Mutations in a minibinder designed against ribosomal protein uL23

A tyrosine ends the chain of the target, the bacterial large ribosomal subunit protein uL23, and lies in a site made up of helices, strands and loops. All structures and outcomes described here were computed, and none was tested experimentally.

Target sequence: MSNYKVIKTVVLTEKSSAAMEDQNKYTFKVASSANKIEIANAVQKIFNVKVQSVNTMNYTGKKKRQRTAMAGKKANWKKAIVTLKSGEIINLY

Starting 75-residue binder: SIERRLRRIGRDLRRALRRRDVRATYRIHREFERAERYMERNGIEPSGVIQRLIFQFEFLFQKFELRMRRAARNQ

The two are predicted to dock like this:
Amino acid sequence: MSNYKVIKTVVLTEKSSAAMEDQNKYTFKVASSANKIEIANAVQKIFNVKVQSVNTMNYTGKKKRQRTAMAGKKANWKKAIVTLKSGEIINLY
Amino acid sequence: SIERRLRRIGRDLRRALRRRDVRATYRIHREFERAERYMERNGIEPSGVIQRLIFQFEFLFQKFELRMRRAARNQ
């Protein structure tokens, strides 16, 4: 899987901004099928940095009424919090 | 080239953000989306510098959106 298909976009909230500044943790929206190894590899290749760890959380859109056969799960996506090794920085500016 | 196009779009975004020009910011975001669709249609796989330019644009635009949401919440 190509790197741009694994990492979709950066996620910036007040919480993730603080984690980036204080803990060297970066938050990304990633493909729902991506595992932690794929995510770490993609971040390392895109930004030329070393990754210490990856944590993921599954996100679904606000239509999880599972009573229908359709299973309105079109909004499958995954959030990844990527911790860089000490001394590594992603320059987004 | 697409790299040059994305660099220009990024500069335009930064200028619009400095001027607090909301309409221009959304217009430039549409230019960015068109550039992304162009890459998809033409099978251009982002790599290296292009990927970084894309993430830089998205990061700045999301900062703008966060500020807009905070302003709306304080109304």

Each variant was made from, and compared with, the best design so far, called the template. The first template was the starting binder, which could not be placed reliably on the target.

With Q56→I, the binder was predicted to be an essentially unchanged partner. Neither glutamine nor isoleucine at this position in helix 3 gave a credible complex, and the mutation was dropped.

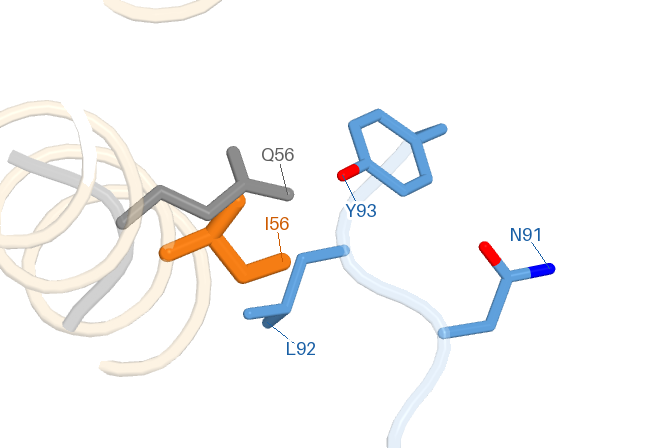
Q56→I is shown near target N91, L92 and Y93, with the old side chain gray, the new one orange and target residues blue. In every panel, a dashed line is a polar contact in that particular model; some don't hold up in repeat predictions, and the text doesn't count them.

For F55→L, the predicted binding outlook was strongly positive. The binder now took a defined position, with L55 of helix 3 against target I7, T9, I46 and F47. Leucine probably fitted this largely nonpolar patch better than the bulkier, rigid ring. This variant became the template.

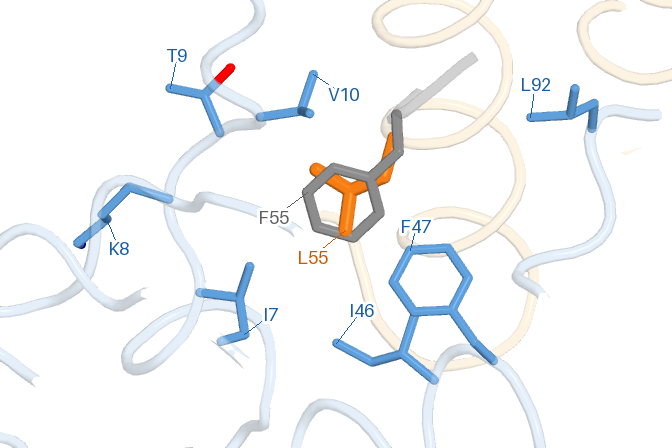
F55→L is shown among target I7, T9, I46 and F47.

Applied to the template, L55→H + F59→M strongly disfavored modelled binding. L55 had occupied its nonpolar patch and F59 had rested on target V10, L12, M20 and L92, but the variant had no dependable placement. Polar histidine may have suited the patch poorly, although this pair alone could not separate the two effects.

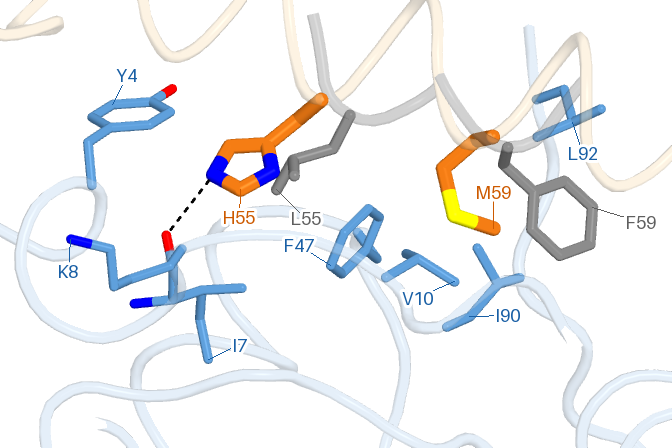
L55→H + F59→M is shown with target I7, V10, F47 and L92.

After L66→Y, the binder was expected to bind far more loosely. Leucine had lain against target T13 and E14, whereas tyrosine met S17, A18 and E21 and hydrogen-bonded to D22. The binder shifted, and its Q51 lost contact with target N3, suggesting that the larger ring fitted only by displacing the helix.

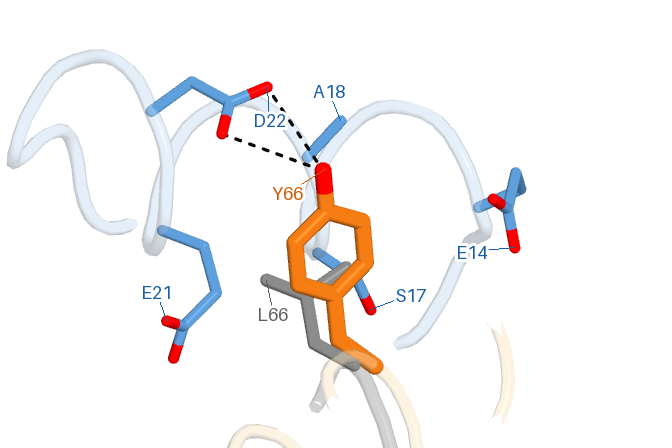
L66→Y is shown near target E14, S17, A18, E21 and D22, with the old binder overlaid on the new pose.

The Q51→H + F59→Y variant was a weaker predicted binder than the template. Histidine replaced glutamine's hydrogen bonds to the backbone of target N3 and Y4 with one to that of I7. Tyrosine reached target Y93 but left V10, and binder L55 lost target I46. Either mutation could have been responsible.

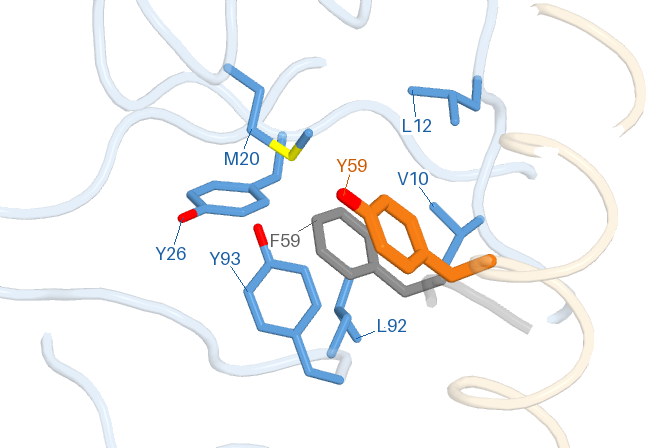
F59→Y is shown with target V10, L12, M20, L92 and Y93.

The computed effect of E45→K was that binding stayed about the same. This loop glutamate had only grazed target K5, and lysine found no lasting partner, which may explain why reversing the charge mattered little. The template kept E45.

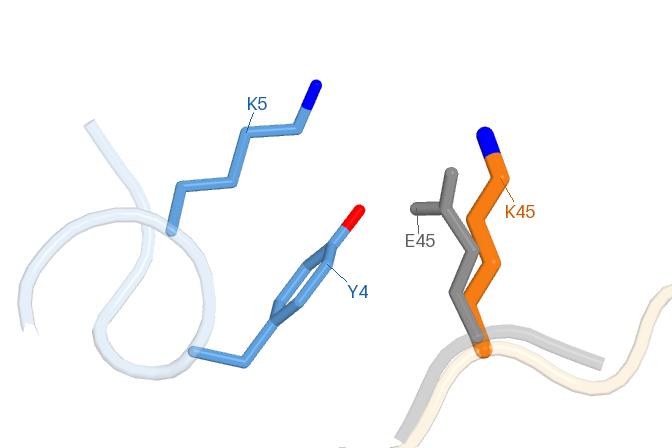
E45→K is shown beside target Y4 and K5.

With F59→M alone, the binder was predicted to be a tighter partner. Methionine kept target V10 and L92 and exchanged L12 and M20 for F28, F47 and I90, while binder K63 picked up target M20. The flexible chain apparently reached parts of this hydrophobic pocket that the ring could not. The mutation was carried forward, and its benefit pointed to H55 as the problem in the earlier pair.

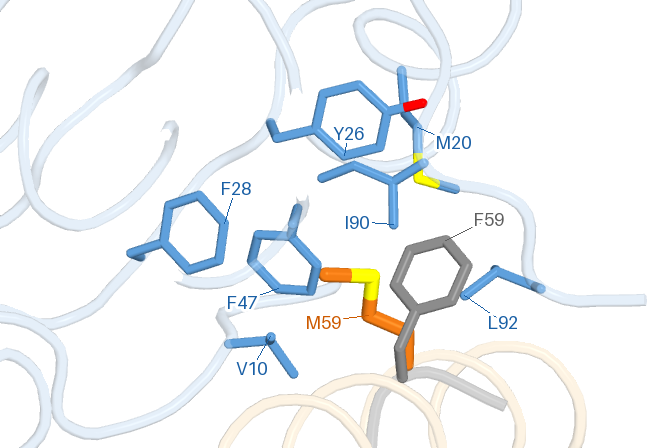
F59→M is shown among target V10, F28, F47, I90 and L92.

For Q62→W, the modelled outlook was negative. Glutamine had hydrogen-bonded to the backbone of target V10 and L12. Tryptophan bonded instead to the T13 backbone and to S17, and binder L55 lost target I7 and I46. An amide, able both to donate and to accept hydrogen bonds, seemed the better match for this exposed backbone.

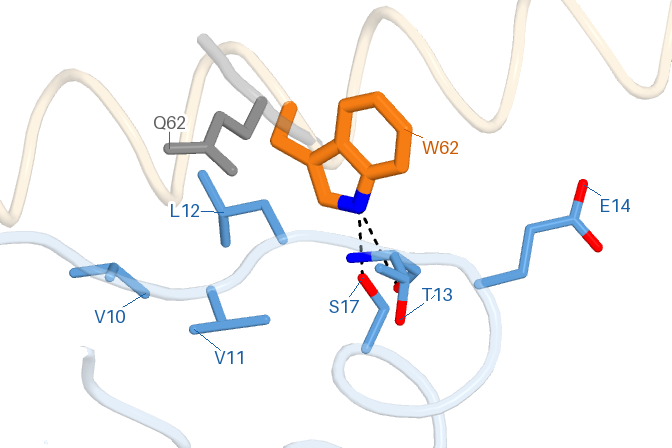
Q62→W is shown with target V10, L12, T13 and S17.

Introduced into the template, R67→E was roughly neutral for predicted binding. Neither side chain engaged the target consistently. Elsewhere, binder E45 gained a salt bridge to target K5 and binder K63 lost target M20. The template was unchanged.

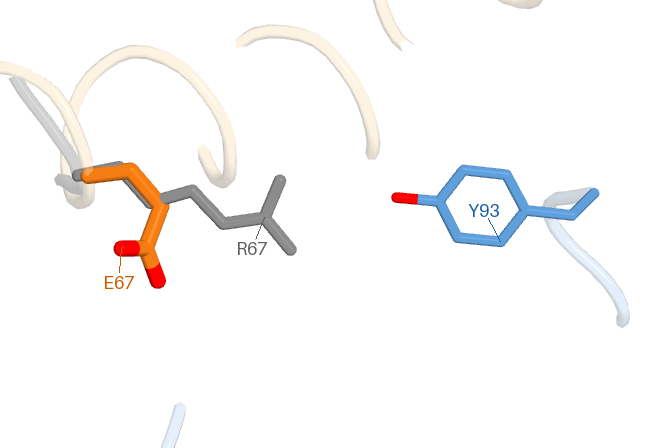
R67→E is shown with target Y93.

After Q51→V + M59→D, the binder was expected to hold far more loosely, and no reliable complex emerged. Valine could not reproduce glutamine's hydrogen bonds to the backbone of target N3, Y4 and I7, and aspartate brought a charge to methionine's hydrophobic pocket. Both were plausible causes.

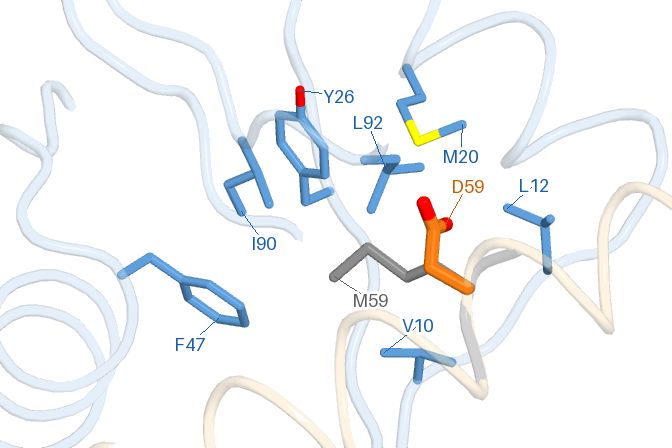
M59→D is shown near target V10, F47, I90 and L92, with the variant overlaid on the earlier design's pose.

The Q51→F variant was computed to be a much weaker binder than the template. The ring lay against target Y4, I7 and I46 but made none of glutamine's backbone hydrogen bonds, and binder R14 lost its bond to target L92. Nonpolar contact apparently could not replace polar anchoring here.

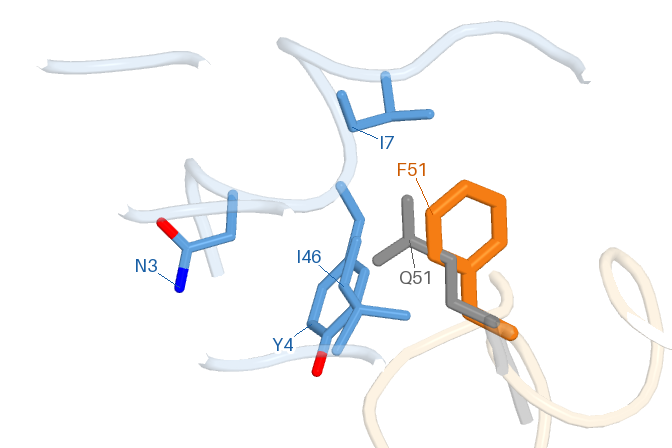
Q51→F is shown among target N3, Y4, I7 and I46.

The predicted effect of L55→A was that binding became much weaker. Without leucine's contacts to target I7, T9, I46 and F47, the binder again lacked a trustworthy placement. Alanine was presumably too small for a space in which phenylalanine had been too bulky.

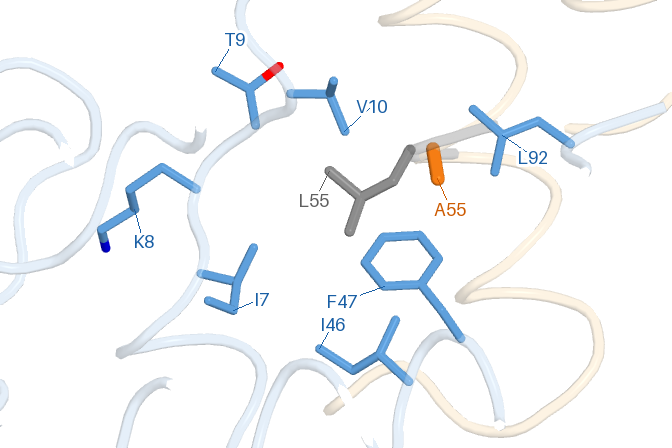
L55→A is shown with target I7, T9, I46 and F47.

With R52→W, the binder was modelled as a looser partner. Tryptophan retained arginine's contacts with target I46 and F47 and added Y93, but binder M59 lost target F28 and F47. The large ring may have gained its contact at the expense of the neighboring pocket.

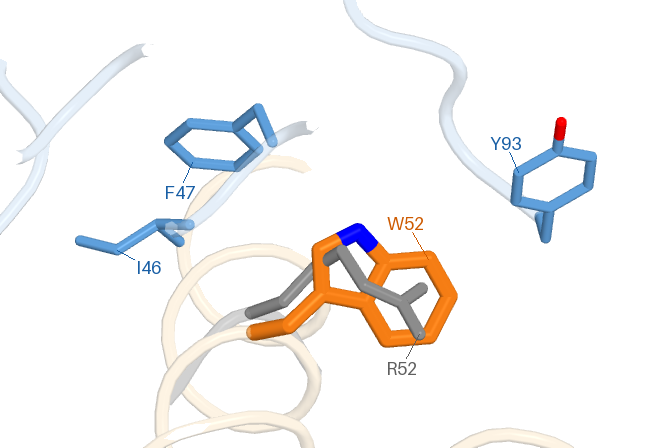
R52→W is shown beside target I46, F47 and Y93.

For E58→L + K63→R, the computed outlook was negative. Position 58 only brushed target T9 and V10 with either side chain. Arginine kept target L12 but lost lysine's contact with M20 and salt bridge to E21. The contact changes thus centered on position 63, although neither mutation was tested alone.

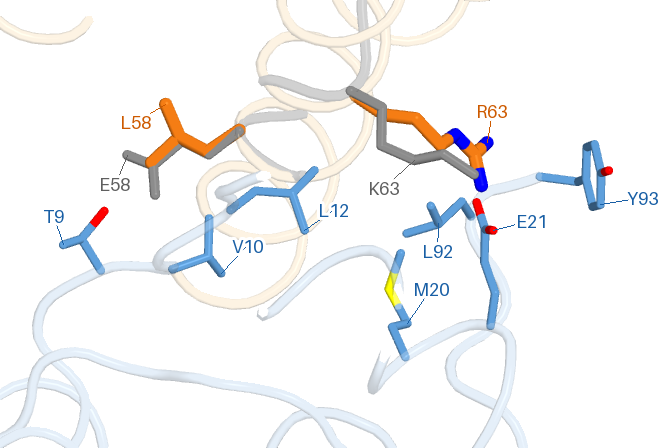
E58→L + K63→R is shown with target T9, V10, L12, M20 and E21.

Applied to the template, G48→N + K63→L favored predicted binding. Asparagine hydrogen-bonded to target N3, where glycine had made no stable contact. Leucine gave up the salt bridge to target E21 but still covered L12 and M20, nonpolar residues that plausibly suited it. The gain could not be assigned to either mutation, and both entered the template.

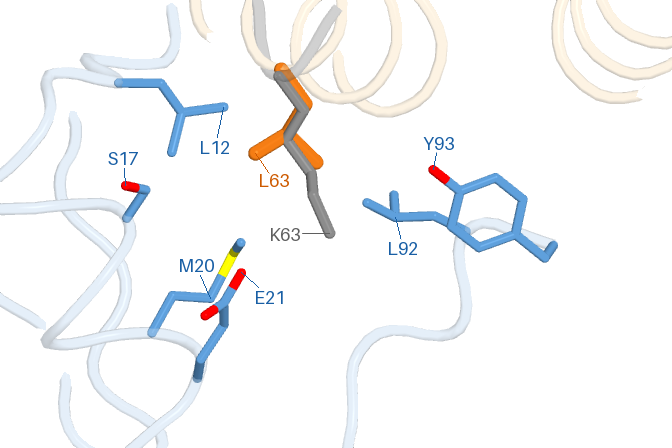
K63→L is shown near target L12, M20 and E21.

After Q51→D + L55→F, the binder was expected to bind far less tightly. Aspartate formed a salt bridge with target K5 in place of glutamine's backbone hydrogen bonds. Phenylalanine lost target V10 and I46 and met Y4 and K8 as the binder shifted. Earlier results at both positions suggested that each mutation could have contributed.

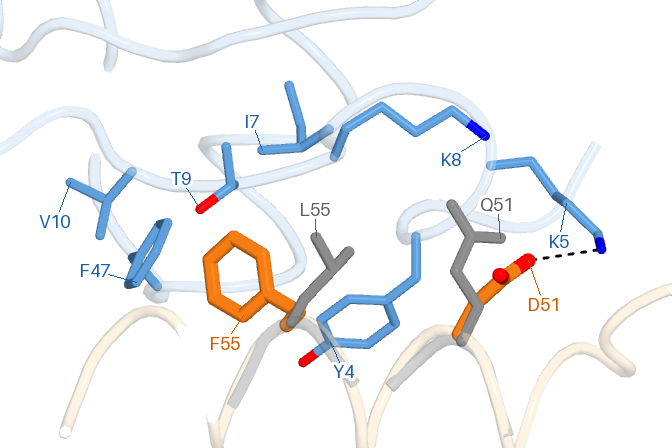
Q51→D + L55→F is shown near target Y4, K5, I7, K8 and F47, with the old binder overlaid on the new pose.

The M59→W variant was a weaker predicted binder than the template. Tryptophan kept all of methionine's partners and added target M20 and Y26, but binder Q56, L63 and L66 lost their packing against target L92, M20 and L12, respectively. The ring probably overfilled the pocket and held its neighbors away.

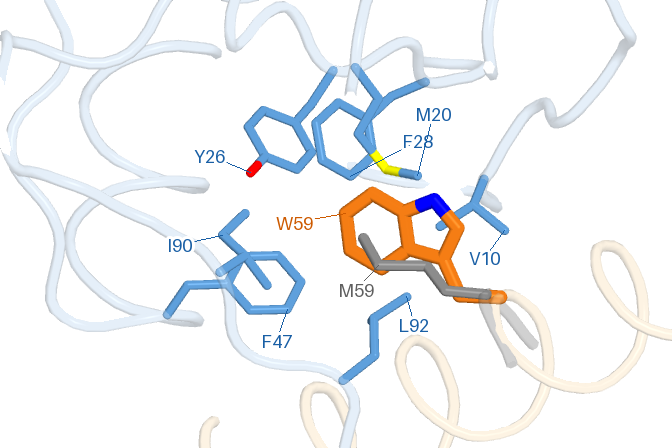
M59→W is shown among target M20, Y26, F28, F47 and L92.

The best design overall carried G48→N + F55→L + F59→M + K63→L. It had a confidently modelled interface and was predicted to bind far better than the starting binder.

Final sequence: SIERRLRRIGRDLRRALRRRDVRATYRIHREFERAERYMERNGIEPSNVIQRLILQFEMLFQLFELRMRRAARNQ

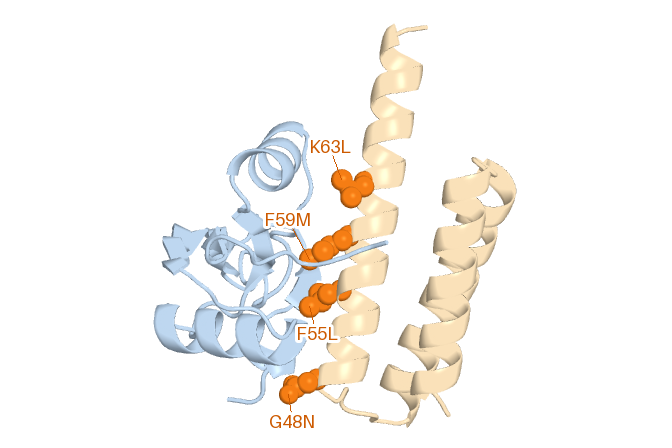
The final complex is shown with the target pale blue, the binder pale orange and the side chains that differ from the start as orange spheres.

Taken together, the predictions favored a helix presenting medium-sized nonpolar side chains to uL23. Binder position 55 did best with leucine against target I7, T9, V10, I46 and F47, and position 59 with flexible methionine in the pocket formed by target V10, L12, F28, F47, I90 and L92. Binder L63 and L66 extended this face across target L12, although L63 was favored only in combination with N48.

The favored polar anchors were the binder's glutamines at 51 and 62, which hydrogen-bonded to the target backbone. Binder R70 and R73 added salt bridges to target E14, but their value was untested, and charge reversals at peripheral binder positions 45 and 67 made little difference. The predictions argued against shrinking position 55 and, less directly, against histidine there or a charge at 59. Most consistently, they disfavored aromatic side chains at binder positions 51, 52, 55, 59, 62 and 66, even where the rings made new contacts.